# Minibinder variants against a Pleosporineae hypersensitive response-inducing protein

The surface covered on this target, a hypersensitive response-inducing protein from Pleosporineae, consists mainly of a loop with both polar and hydrophobic residues and a neighboring strand that runs into a turn. A 65-residue minibinder lays two helices across it. All structures and binding outcomes here are computational estimates, and none has been measured.

Target sequence: MQFFTTASLFAAAVASAAVMPRQETYTVFDVTNFSAECLSHGGACIYSFNVVQHNNGEFIPTECDNSVRGDGVLPALSNGQCKDSSRTFNVTKNADGTYTLSVTQPVTPSSDEEGSHTITADQIELNEDDQQVYVGPKNFTLQSAPSTISK

Starting binder: SDAVKAAILRFFKFGMDQILERGKEEPEYGIWQGQRILDQALRVGHEEAIAYVKRRMAEFKASIQ

Modelled complex:
Amino acid sequence: MQFFTTASLFAAAVASAAVMPRQETYTVFDVTNFSAECLSHGGACIYSFNVVQHNNGEFIPTECDNSVRGDGVLPALSNGQCKDSSRTFNVTKNADGTYTLSVTQPVTPSSDEEGSHTITADQIELNEDDQQVYVGPKNFTLQSAPSTISK
Amino acid sequence: SDAVKAAILRFFKFGMDQILERGKEEPEYGIWQGQRILDQALRVGHEEAIAYVKRRMAEFKASIQ
């Protein structure tokens, strides 16, 4: 007695999943000299980086850093300050163990521009003192929020 | 050096193109970001870039009244 599987009825399911709008982002900022580390004494962690607007004439970078309380674990940070600048930054600690760095600046009296980058969990390691430290690329770009506008 | 000066000028030219293209749809963005780039050129002290940015801003402001 033979059994034939008539599992060839997949054609109808493929048509409903075929078309998704392409997500578009653009580069908002360039980050250089990024570091994030927890100190072995004092219960503090430090985020530090330089930032410029991407390819729109900004030559002199803004310095952004904050010391924030952390017990060997890189903490979330809101309203991080940048030196002599209206730019602020946030670090979001995501449920999946990733971190998102975002930088926001006013670009007109009534509008802001924001760029973000997600640091993957493998870019955070423990040092010899069981303090978290960032070990990924020190330079990266911050992207706009995804747009649903097709090319 | 002359090569560095030329590269800096190209950087400012490209930046102004990006800013003022968006400024066509958002004039306030063009004005505010254009002024920020002028301040950058002044801080760098690049005379040709300063003159270029000033000219582009004047033309842009005339184009939006």
């Amino acid at each position: 007695m033979q059994f034939f599987t008539t599992a060839s009825l997949f054609a109808a399911a493929v048509a409903s999943a075929a078309v998704m709008p392409r997500q578009e982002t653009y580069t908002v900022f360039d980050v250089t000299n990024f570091s994030a580390e927890c100190l072995s004494h004092g219960g503090a962690c430090i985020y530090s980086f330089n930032v410029v607007q991407h390819n729109n004439g900004e030559f002199i970078p803004t310095e952004c850093d904050n010391s924030v309380r952390g017990d060997g674990v890189l903490p979330a940070l809101s309203n991080g300050q940048c030196k002599d600048s209206s730019r602020t930054f946030n670090v979001t600690k995501n449920a999946d163990g990733t971190y998102t760095l975002s930088v926001t600046q006013p670009v007109t009296p009534s509008s802001d521009e924001e760029g973000s980058h997600t640091i993957t969990a493998d870019q955070i390691e423990l040092n010899e003192d069981d303090q978290q430290v960032y070990v990924g690329p020190k330079n990266f770009t911050l992207q706009s929020a995804p747009s649903t506008i097709s090319k | 050096s002359d090569a560095v000066k030329a590269a800096i000028l190209r950087f400012f030219k490209f930046g102004m193109d990006q800013i003022l293209e968006r400024g066509k749809e958002e004039p306030e963005y063009g004005i505010w970001q254009g002024q920020r780039i002028l301040d950058q050129a002044l801080r760098v002290g690049h005379e040709e870039a300063i003159a270029y940015v000033k000219r582009r801003m004047a033309e842009f402001k005339a184009s939006i009244q």

Both binder helices meet the target's N55–I60 loop, and helix 2 also covers target V107–P109. Each variant is compared with the reference, meaning the best design so far, which is initially the starting binder. Swaps always refer to binder residues.

Variant 1. G15F replaces a helix 1 glycine that only grazes target N55, N56 and G57. Predicted binding is greatly reduced. The binder can no longer be placed with confidence, probably because the helix lies too close to the loop here to admit a phenyl ring.

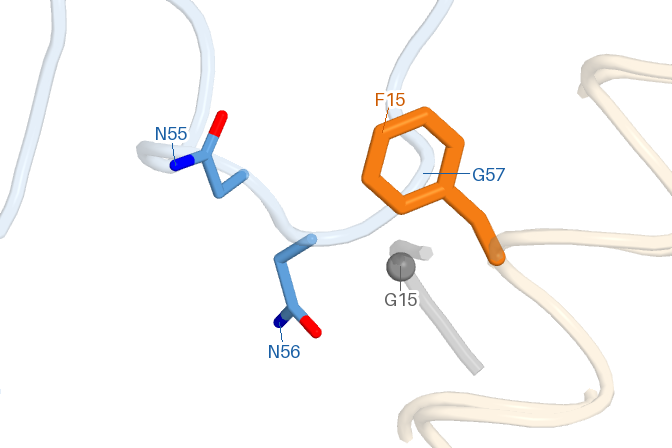
G15F beside target N55, N56 and G57, with the old residue in gray, the new side chain in orange and target residues in blue. Here and below, any dashes link polar atoms that lie close in one sampled model; some don't hold up in repeat predictions, and the text doesn't count them.

Variant 2. F11D puts aspartate in place of a helix 1 ring that rests against target G57, E58 and F59. The calculation strongly disfavors it and yields no reliable binding arrangement. Lost packing and a negative charge introduced near target E58 may both contribute.

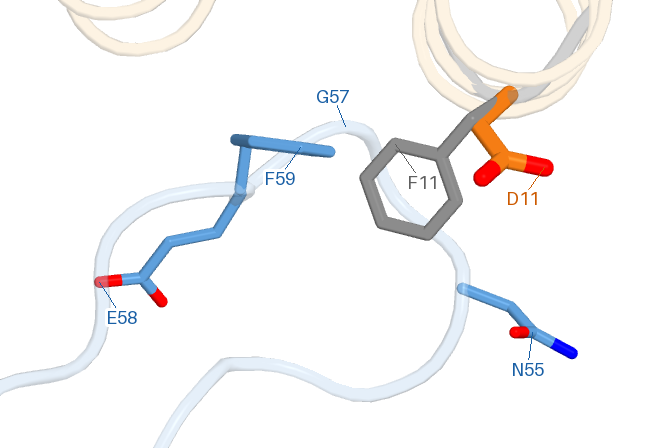
F11D laid onto the earlier design's pose, with target N55, G57, E58 and F59.

Variant 3. R36K changes a helix 2 arginine that hydrogen-bonds to target Q53 and forms a salt bridge with E58, while lying near the target's positive R87. The variant is inferior by the score. Lysine merely brushes target Q105, suggesting that its shorter side chain and single amine cannot reproduce the guanidinium's interactions.

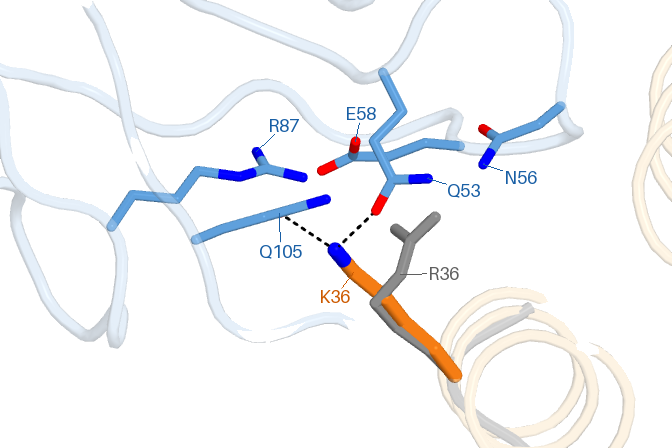
R36K with target Q53, E58, R87 and Q105.

Variant 4. I8Y exchanges a helix 1 isoleucine in contact with target F59 for tyrosine. The swap is predicted to be highly deleterious. With no dependable model of the complex the cause is uncertain, but the larger, more polar side chain may not fit beside F59.

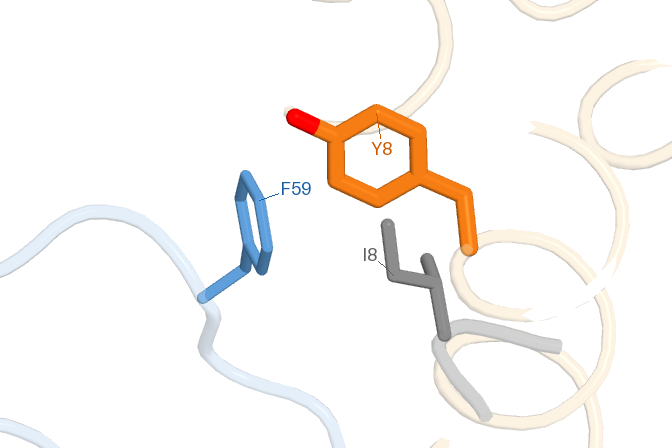
I8Y with target F59.

Variant 5. F12V substitutes valine for a helix 1 phenylalanine that lies against target G57. Predicted binding is improved, and this variant becomes the reference. V12 contacts target F59 instead. Binder Y29 gains a hydrogen bond to target N56, and binder Q40 gains one to target E58 along with packing against F59. Binder F11 and E28 lose touch with target F59 and P109, respectively. The smaller residue may let both helices settle more favorably on the loop.

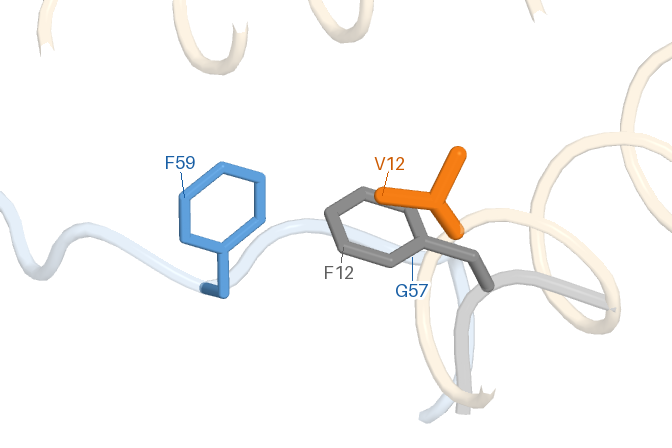
F12V with target G57 and F59.

Variant 6. Q33E alters a helix 2 glutamine that hydrogen-bonds to target Q53 and the backbone of V107, and also leans on V107. The swap is disfavored by the calculation. Glutamate keeps the Q53 bond and the packing, but the backbone bond disappears, as does the bond from binder Y29 to target N56. The site probably needs the amide's hydrogen-bond donor, which a carboxylate lacks.

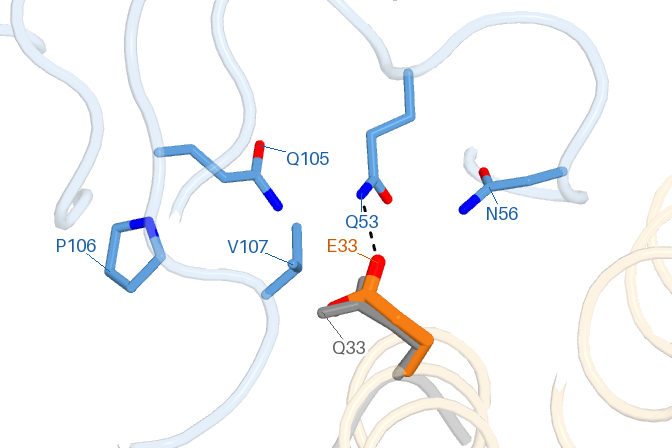
Q33E with target Q53, N56 and V107.

Variant 7. Q40H replaces a helix 2 glutamine that lies along target E58, F59 and I60, hydrogen-bonding to E58 and to the backbone of the other two. Predicted binding is reduced. Histidine retains the packing but only the I60 bond, and binder Y29 loses its bond to target N56, although binder F11 regains target F59. A rigid ring seems unable to reach all of glutamine's partners.

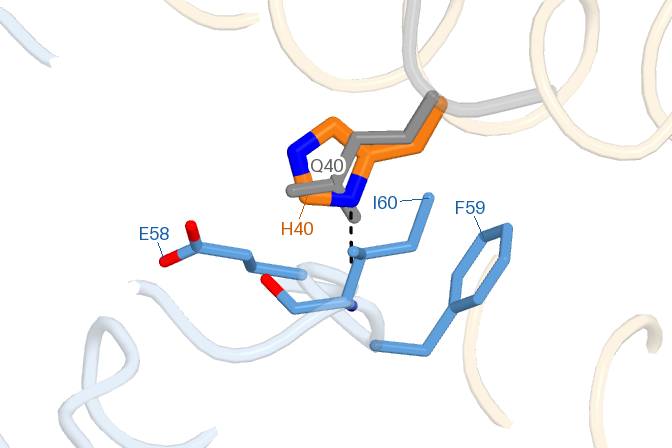
Q40H with target E58, F59 and I60.

Variant 8. R36Y removes an arginine whose only notable feature in the current reference is its proximity to the like-charged target R87. The swap is predicted to be roughly neutral and is not kept. Tyrosine rests on target E58 and hydrogen-bonds to it, while binder Q40 loses its own bond to that residue. The gain and the loss may cancel.

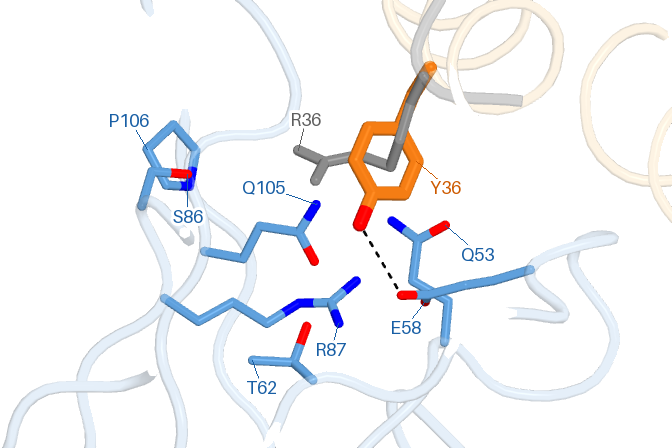
R36Y with target Q53, E58, R87 and nearby residues.

Variant 9. V12Y places tyrosine where valine touches target F59. This variant is inferior by the score. Tyrosine still meets F59, but the hydrogen bonds from binder Y29 to target N56 and binder Q40 to target E58 vanish, along with the contact of binder R43 with target I60. Binder Q40 now bonds to the target's G57 backbone, and binder E28 regains target P109. As with phenylalanine, a bulky ring here appears to seat the helices less well.

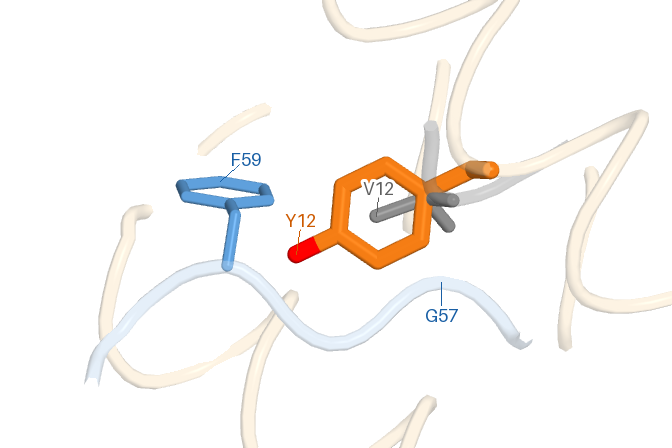
V12Y with target G57 and F59.

Variant 10. Y29N shortens a helix 2 residue that sits against target V107 and hydrogen-bonds to N56. Predicted binding is sharply reduced. Asparagine still touches V107 but makes no bond to N56, while binder Q33 gives up the target's V107 backbone and bonds to N56. Loss of the ring's bulk, the diversion of Q33, or both could be responsible.

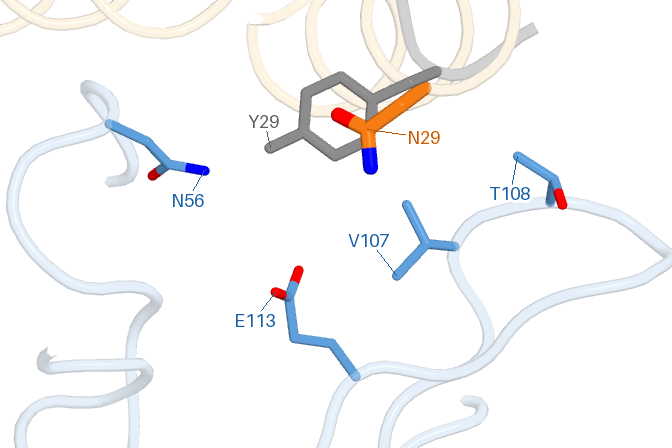
Y29N with target N56, V107, T108 and E113.

Variant 11. Q18N trims a methylene from a helix 1 glutamine that scarcely reaches target N55 and N56. The calculation favors the swap, which joins F12V in the reference. N18 hydrogen-bonds to the backbone of target N55, so the shorter side chain probably positions its amide better for this loop.

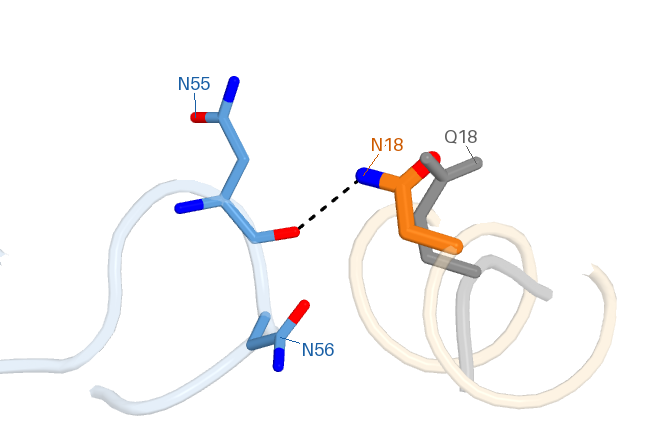
Q18N with target N55 and N56.

Variant 12. Q40M puts methionine in place of the glutamine that packs and hydrogen-bonds along target E58–I60. It is predicted to be deleterious. Methionine covers the same residues without any hydrogen bonds. Binder I37 and R43 lose target E58 and I60, respectively, while binder E28 picks up target P109. Packing alone apparently cannot replace the amide.

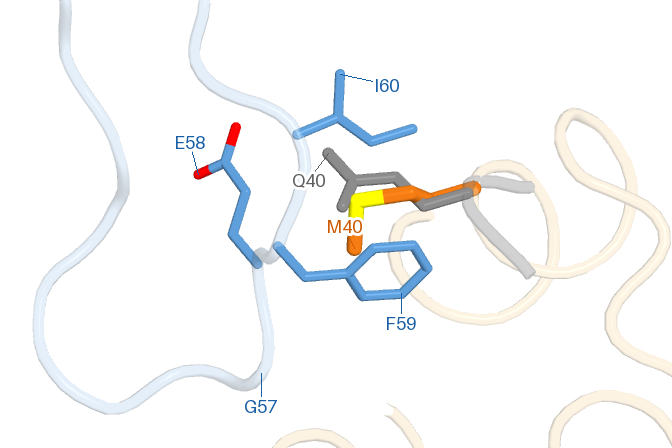
Q40M with target G57, E58, F59 and I60.

Variant 13. Q40N shortens the same glutamine on target E58–I60 while keeping an amide. The result is inferior by the score. Asparagine preserves the packing and backbone bonds at target F59 and I60 but no longer engages E58, which suggests that length matters as well as chemistry.

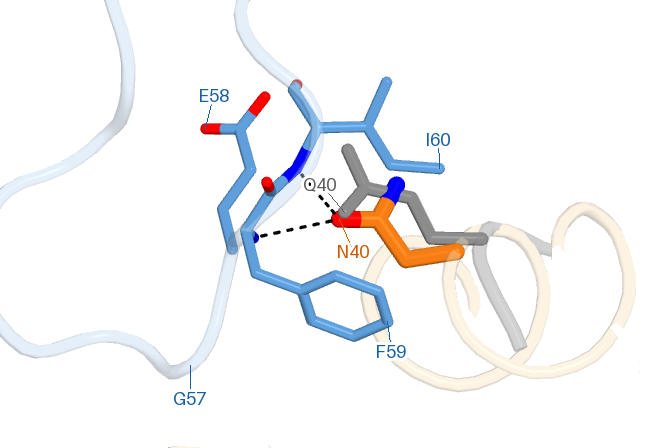
Q40N with target G57, E58, F59 and I60.

Variant 14. R36K recurs, now in the F12V/Q18N reference, where the arginine lies near target R87. Predicted binding is reduced. Lysine hydrogen-bonds to target Q105 but remains close to the positive charge of R87. These contacts do not explain the decline.

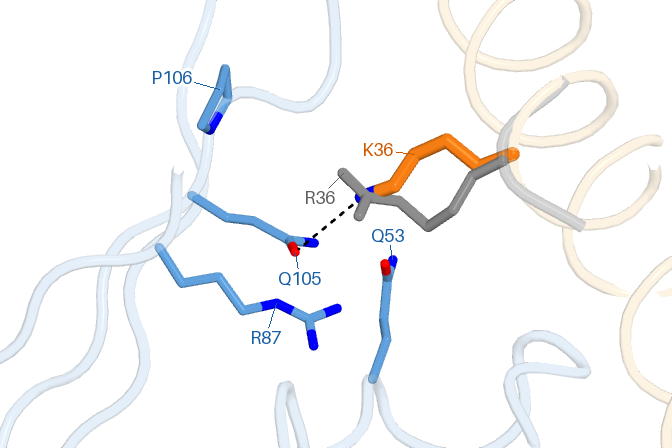
R36K with target Q53, R87, Q105 and P106.

Variant 15. Y29F removes the hydroxyl from the tyrosine that bonds to target N56 and rests on V107. Predicted binding is essentially unchanged, and the reference keeps tyrosine. Phenylalanine holds the V107 contact without the hydrogen bond. Taken with Y29N, this suggests that the ring matters more than its hydroxyl.

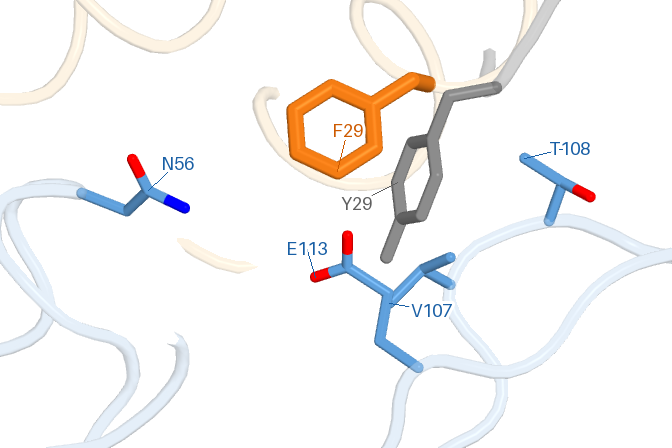
Y29F with target N56, V107, T108 and E113.

Variant 16. F11R replaces a phenylalanine that, in this reference, only skims target G57. The variant is superior by the score and becomes the reference. Arginine lies against target G57 and F59 and hydrogen-bonds to the backbone of E58. Its long chain and hydrogen-bond-donating tip probably suit the loop in a way that the short, acidic aspartate does not.

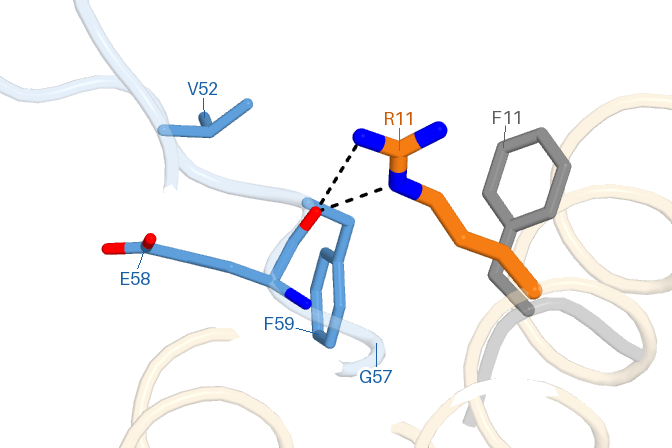
F11R with target V52, G57, E58 and F59.

The best design overall is F11R/F12V/Q18N. It is far superior to the starting binder by the score, and its interface is predicted with confidence.

Final binder: SDAVKAAILRRVKFGMDNILERGKEEPEYGIWQGQRILDQALRVGHEEAIAYVKRRMAEFKASIQ

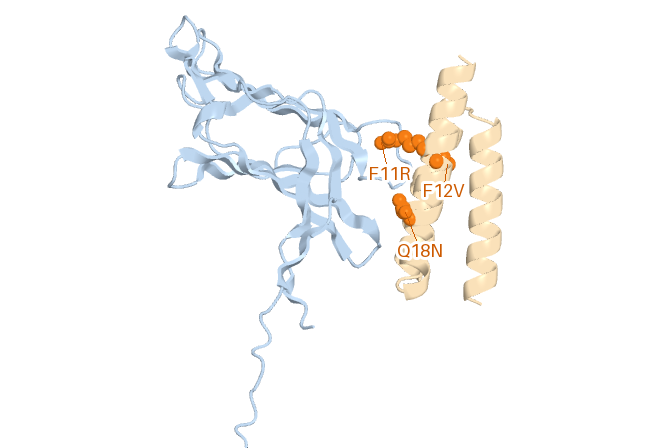
The final complex, with the target in pale blue, the binder in pale orange and the side chains of F11R/F12V/Q18N as orange spheres.

Against this target, the predictions favor a binder that hydrogen-bonds to exposed backbone while packing around target F59, I60 and V107. On helix 2, this means glutamine at 40 to span target E58–I60, glutamine at 33 for target Q53 and the V107 backbone, and an aromatic ring at 29. Position 36 accepts arginine or tyrosine about equally. On helix 1, the predictions favor arginine at 11 and asparagine at 18 for the loop backbone, and compact aliphatic residues, I8 and V12, beside target F59. They disfavor large rings at binder positions 8, 12 and 15, acidic residues at 11 and 33, a short polar residue at 29, lysine at 36, and replacements at 40 that give up glutamine's amide or its reach.